The starting design was a 93-residue minibinder set against a (+)-neomenthol dehydrogenase-like protein from rosids, or possibly one domain of it.

Target: MGETAKRYAVVTGANKGIGFEIVKQLASAGIKVVLTARDEKRGLHALQTLKTYGLSDFVAFHQLDVADDASVASLADFVKSQFGKLDILV

Starting binder: QLLVRERLIVVFELSGKFDEKLTRDLFKLALYMLKEFPQKKGPIVYIEFDKDMSEKDRKKFLKVLNEGVKIIEKKTGFSVRVGDAEAFRKAEQ

Computed backbone of the complex, before any changes:
């Protein structure tokens, strides 16, 4: 947390498509990433796929519905408890 | 490697038709995160439009973007910088 070289990211809509690819690229660059998706099952499947690329130390999953204030607050609490800092939002 | 010096980098990857509700919800998310994670400097917003997004839809997004930027500046006191995603990719390298 105190060293500025470590970066932390949240990626929205990241269970497939461009968002998933962005998560893979960021994690491969050593950035710790929260992969978010509205559908928990699809998000967890995407997380499992990233583990097969050897990126498990860099990626975590949290459900997110951007239209739901409680979901947004829950994500912020998760990021606080896990990282304590946020550098990139996609 | 660009180190985030206590500022939030927000990247919009936009495709398809403009969705005003989603765009406003994403700005609300960004504002929430700025308040929850103290920053020393204002955020940088990078925008990438996918090729399938029409010029008309891009203009609609930019209108809402300008509104969202003003709200963020008012609520946080920070200056917001806006750039295209090419600048973000260069800074990341």
């Amino acid at each position: 947390m105190g060293e500025t070289a470590k970066r932390y990211a949240v990626v929205t809509g990241a269970n497939k498509g461009i968002g998933f690819e962005i998560v893979k690229q960021l994690a491969s660059a050593g950035i710790k990433v929260v992969l978010t998706a509205r559908d928990e099952k699809r998000g967890l499947h995407a997380l499992q796929t990233l583990k097969t690329y050897g990126l498990s130390d860099f990626v975590a999953f949290h459900q997110l519905d951007v239209a739901d204030d409680a979901s947004v607050a829950s994500l912020a609490d998760f990021v606080k408890s896990q990282f304590g800092k946020l550098d990139i939002l996609v | 490697q660009l180190l985030v010096r206590e500022r939030l980098i927000v990247v919009f990857e936009l495709s398809g038709k403009f969705d005003e509700k989603l765009t406003r919800d994403l700005f609300k998310l960004a504002l929430y995160m700025l308040k929850e994670f103290p920053q020393k400097k204002g955020p940088i917003v990078y925008i990438e439009f996918d090729k399938d997004m029409s010029e008309k839809d891009r203009k609609k997004f930019l209108k809402v973007l300008n509104e969202g930027v003003k709200i963020i500046e008012k609520k946080t006191g920070f200056s917001v910088r806006v750039g295209d995603a090419e600048a973000f990719r260069k800074a990341e390298q």

The binder's first strand lay alongside the target's last, with binder Ile9 and Val11 hydrogen-bonding, backbone to backbone, to the stretch from target Asp87 to Leu89. Its first helix rested Leu29, Tyr32 and Met33 against a target helix, and Phe37 followed in a loop beside target Val79 and Leu86. All structures and binding outcomes here were computed, not measured. Each mutant was compared with its parent, the best design up to that point.

## Mutant 1: Ile9→Arg

Ile9→Arg left computed binding about level, and the parent stayed. Arginine kept the strand's backbone bonds to target Asp87 and Leu89 and still leaned on Ile88. Such bonds need no particular side chain, which may explain the tolerance.

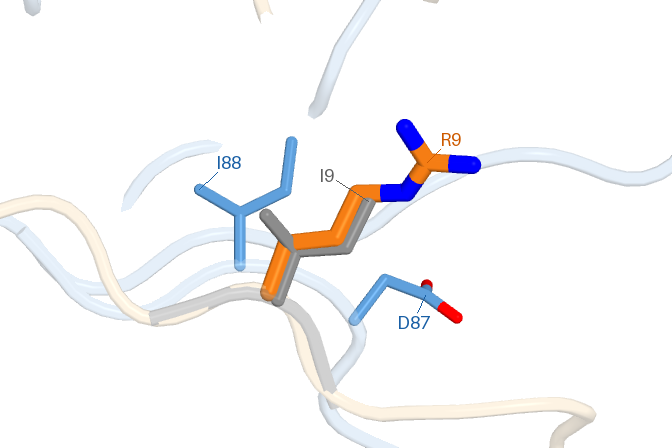
Ile9→Arg beside target Asp87 and Ile88, with the old side chain gray, the new one orange and target residues blue. Each close-up shows one of several predicted models, with close polar atoms joined by dashes; a bond that most other predictions lack is treated as absent in the text.

## Mutant 2: Val4→His, Glu36→Asp, Glu92→Val

With Val4→His, Glu36→Asp and Glu92→Val, computed binding went down. Loop position 4 made no lasting contact either way, while Val92, in the third helix, settled against target Leu26. The shorter Asp36 still touched target Lys80 but lost the salt bridge, a plausible cost that was not tested alone.

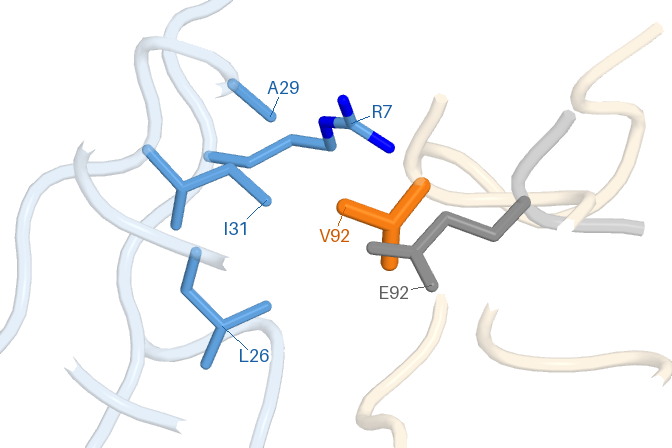
Glu92→Val near target Arg7, Leu26, Ala29 and Ile31.

## Mutant 3: Phe37→Ala

The calculation strongly disfavored Phe37→Ala. The ring had touched target Val79, Lys80, Gly84, Lys85 and Leu86, a surface that a methyl group probably could not cover. The mutant could not be placed reliably, so its own contacts were unknown.

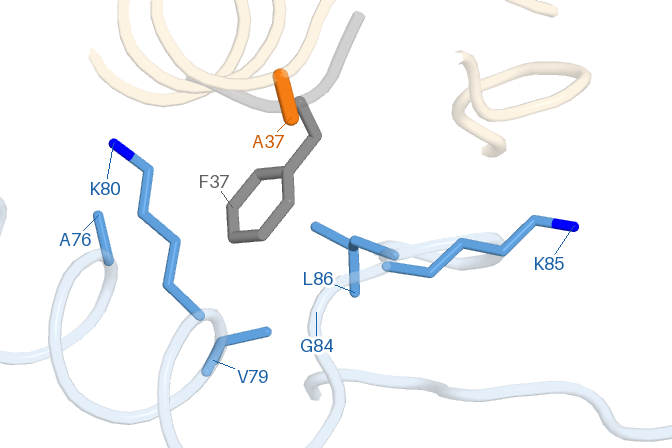
Phe37→Ala laid onto the parent's pose, near target Val79, Lys80 and Leu86.

## Mutant 4: Leu26→Lys

Leu26→Lys sent computed binding sharply up and was carried forward. In the binder's first helix, leucine had rested on target Val66, whereas lysine hydrogen-bonded to target Thr12. Its long, amine-tipped chain apparently suited that polar loop residue.

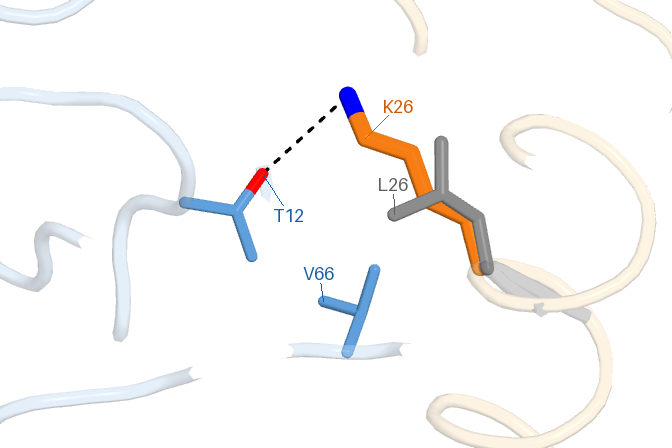
Leu26→Lys with target Thr12 and Val66.

## Mutant 5: Glu13→Trp

Glu13→Trp made little difference to computed binding and was not kept. From the first strand, both side chains touched target Ile18 and Ile22, so the larger ring found no new partner.

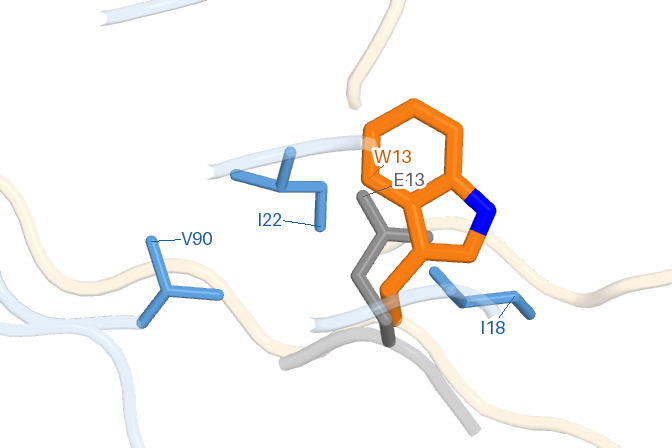
Glu13→Trp near target Ile18, Ile22 and Val90.

## Mutant 6: Arg5→Ser

Arg5→Ser was favored by the calculation and joined the parent. The loop arginine had bonded to the backbone of target Lys6 and formed a salt bridge with Asp87, but sat near the target's positive Lys85. Serine hydrogen-bonded to target Asp87 and the Leu86 backbone, and binder Leu3 gained a backbone bond to target Gly84. Less repulsion and a better-seated loop may have outweighed the contacts lost.

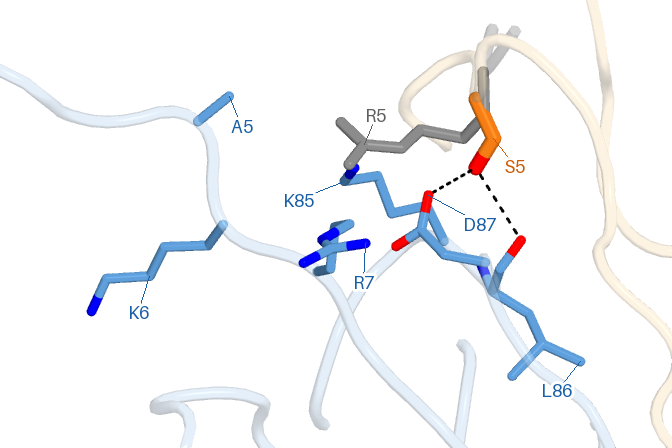
Arg5→Ser among target Lys6, Lys85, Leu86 and Asp87.

## Mutant 7: Val11→Met, Met33→Trp, Glu92→Tyr

Together, Val11→Met, Met33→Trp and Glu92→Tyr lowered computed binding. Met11 kept valine's contacts, Trp33 added target Val79, and Tyr92 traded a salt bridge with target Arg7 for nonpolar contacts. Binder Phe37 lost touch with target Leu86, possibly crowded by the tryptophan, though no single mutation could be blamed.

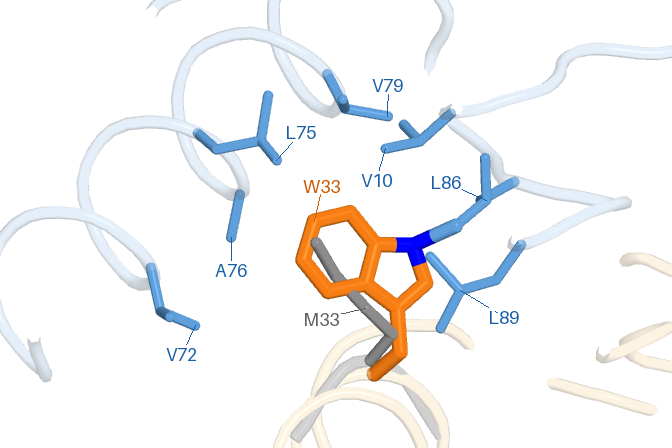
Met33→Trp facing target Leu75, Ala76, Val79 and Leu86.

## Mutant 8: Lys26→Gln, Tyr32→Phe, Phe37→Tyr

Lys26→Gln, Tyr32→Phe and Phe37→Tyr drove computed binding far down. Gln26 only grazed target Thr12, losing the hydrogen bond. Phe32 kept tyrosine's contacts, and Tyr37 added hydrogen bonds to the backbone of target Ala76 and Lys80. Losing lysine was a likely cause, given its earlier effect, but the three changes were not separated.

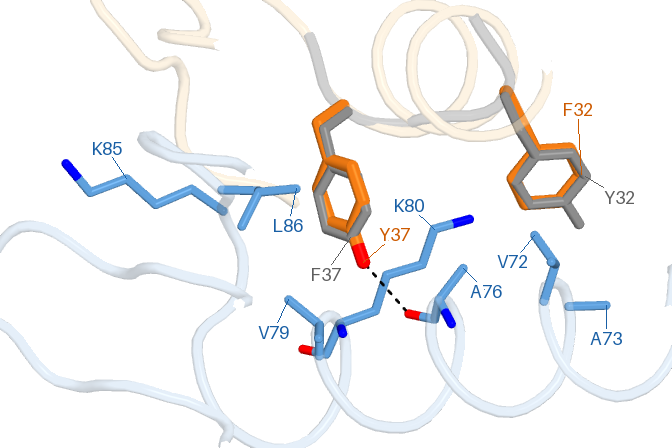
Phe37→Tyr and Tyr32→Phe along target Val72, Ala76, Val79 and Lys80.

## Mutant 9: Glu92→Ile

After Glu92→Ile, computed binding held steady and the parent remained. The salt bridge to target Arg7 gave way to nonpolar contact with target Leu26 and Ile31, perhaps an even trade.

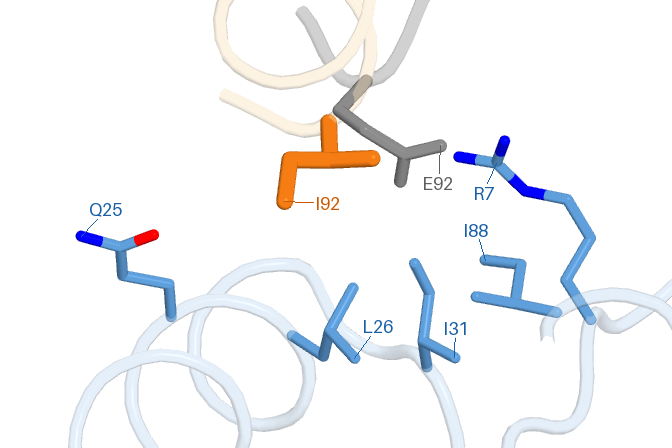
Glu92→Ile near target Arg7, Leu26 and Ile31.

## Mutant 10: Val11→Phe

The calculation was indifferent to Val11→Phe, so the parent stood. Phenylalanine preserved the backbone bond to target Leu89 and the contact with Val90. It also reached target Ile22, without a clear benefit.

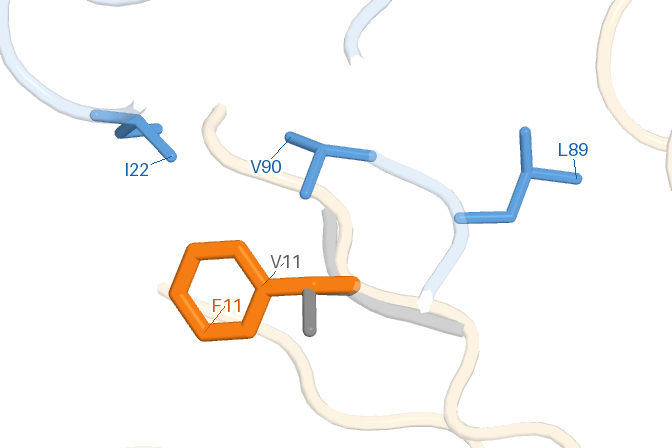
Val11→Phe with target Ile22, Leu89 and Val90.

## Mutant 11: Phe37→Leu

Phe37→Leu brought computed binding down. Leucine held on to target Val79, Lys80 and Leu86 but lost Ala76 and Lys85. As with alanine, a smaller nonpolar group seemed unable to replace the broad ring.

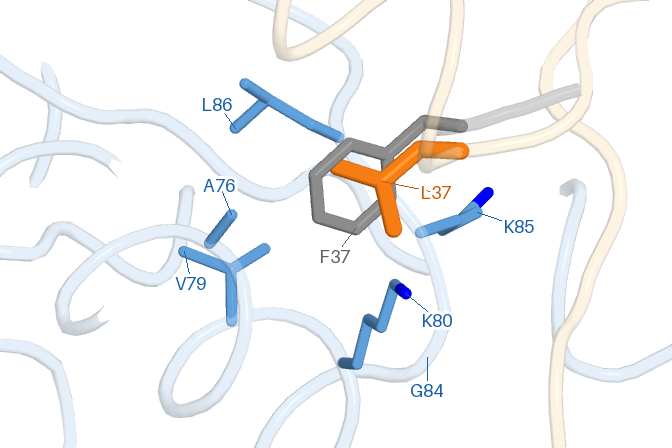
Phe37→Leu among target Ala76, Val79, Lys80, Lys85 and Leu86.

## Mutant 12: Leu3→Asn, Val11→Gly, Lys21→Trp

Leu3→Asn, Val11→Gly and Lys21→Trp left computed binding much the same, and none was kept. Asn3 retained the loop's contacts with target Gly84 and Lys85. Gly11 lost target Val90 but kept its backbone bond to Leu89. In the first helix, Lys21 had only brushed target Ala67, and tryptophan found no stable partner.

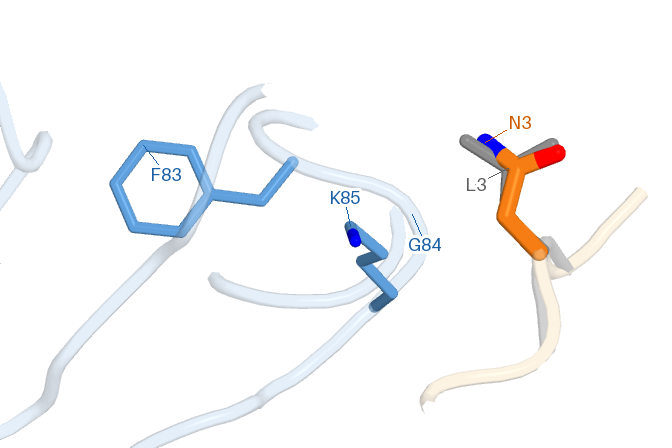
Leu3→Asn beside target Phe83, Gly84 and Lys85.

## Mutant 13: Ser5→Asp, Ile9→His, Asp25→Glu

The combination of Ser5→Asp, Ile9→His and Asp25→Glu was disfavored by the calculation. His9 and Glu25 kept the existing contacts, but Asp5 lost serine's hydrogen bonds, and binder Leu2 and Leu3 let go of target Gly84. Repulsion between Asp5 and target Asp87 may have unseated the loop, although that mutation was not tried alone.

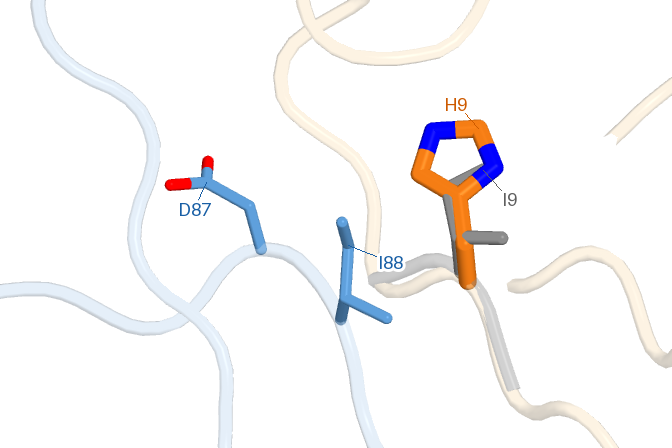
Ile9→His beside target Asp87 and Ile88.

## Mutant 14: Ile9→Arg, Val11→Phe, Glu92→Ile

With Ile9→Arg, Val11→Phe and Glu92→Ile combined, computed binding went up, and all three were carried forward. Arg9 kept its backbone bonds but left target Ile88, while Phe11 reached target Ile22. Ile92 gave up the salt bridge and lay against target Leu26, and both it and binder Ala91 bonded to target Arg7 through their backbones. Each mutation had been neutral alone, and the contacts did not fully explain the joint gain.

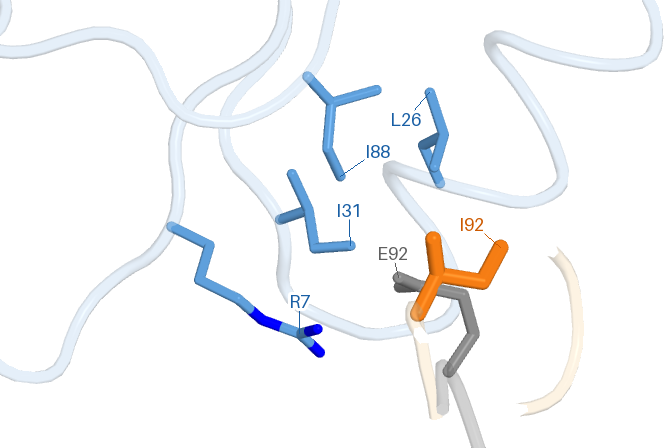
Glu92→Ile with target Arg7, Leu26, Ile31 and Ile88.

## Mutant 15: Met33→Val

Met33→Val barely moved computed binding and was set aside. Valine kept target Leu86 but lost Leu75 and Ala76, and binder Glu36 stopped packing against target Lys80. Why these losses cost so little was unclear.

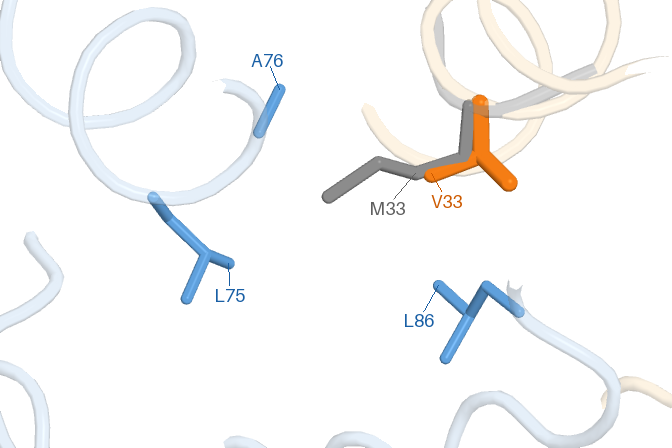
Met33→Val facing target Leu75, Ala76 and Leu86.

## Mutant 16: Asp25→Tyr

Asp25→Tyr was neither favored nor disfavored by the calculation, and the parent stayed. Either side chain reached from the first helix to the target loop at Val66 and Ala67, with the ring adding no new partner.

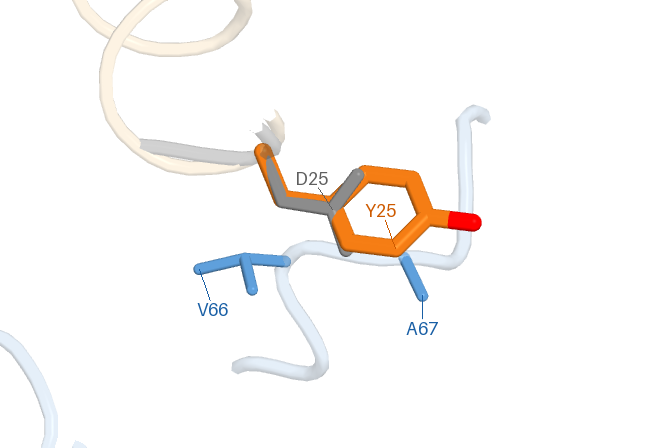
Asp25→Tyr beside target Val66 and Ala67.

## The final design

The best design was mutant 14, carrying Arg5→Ser, Ile9→Arg, Val11→Phe, Leu26→Lys and Glu92→Ile. Its computed binding was far above that of the start, and its interface was predicted with confidence.

Final binder: QLLVSERLRVFFELSGKFDEKLTRDKFKLALYMLKEFPQKKGPIVYIEFDKDMSEKDRKKFLKVLNEGVKIIEKKTGFSVRVGDAEAFRKAIQ

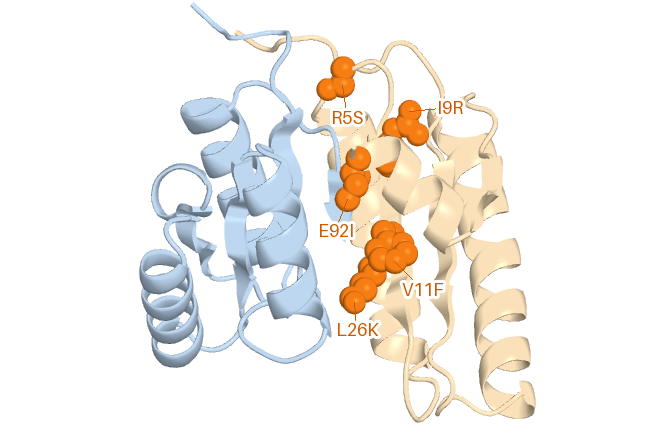
The final complex, with the target pale blue, the binder pale orange and side chains that differ from the start as orange spheres.

Against this target, the predictions favored a binder that paired a strand with target Asp87 to Leu89 and laid a helix across the neighboring nonpolar surface. The clearest preferences in the binder were phenylalanine at 37 to cover the patch around target Val79 and Leu86, lysine at 26 to reach target Thr12, and a small, neutral serine at 5 beside target Asp87. Binder Arg9, Phe11 and Ile92 helped as a set, while positions 9, 11, 13 and 25 each accepted quite different side chains.

The predictions argued most directly against shrinking binder Phe37. With less certainty, because the mutations came in groups, they also argued against glutamine at 26, a negative charge at 5, tryptophan at 33, and shortening Glu36 until its salt bridge to target Lys80 was lost.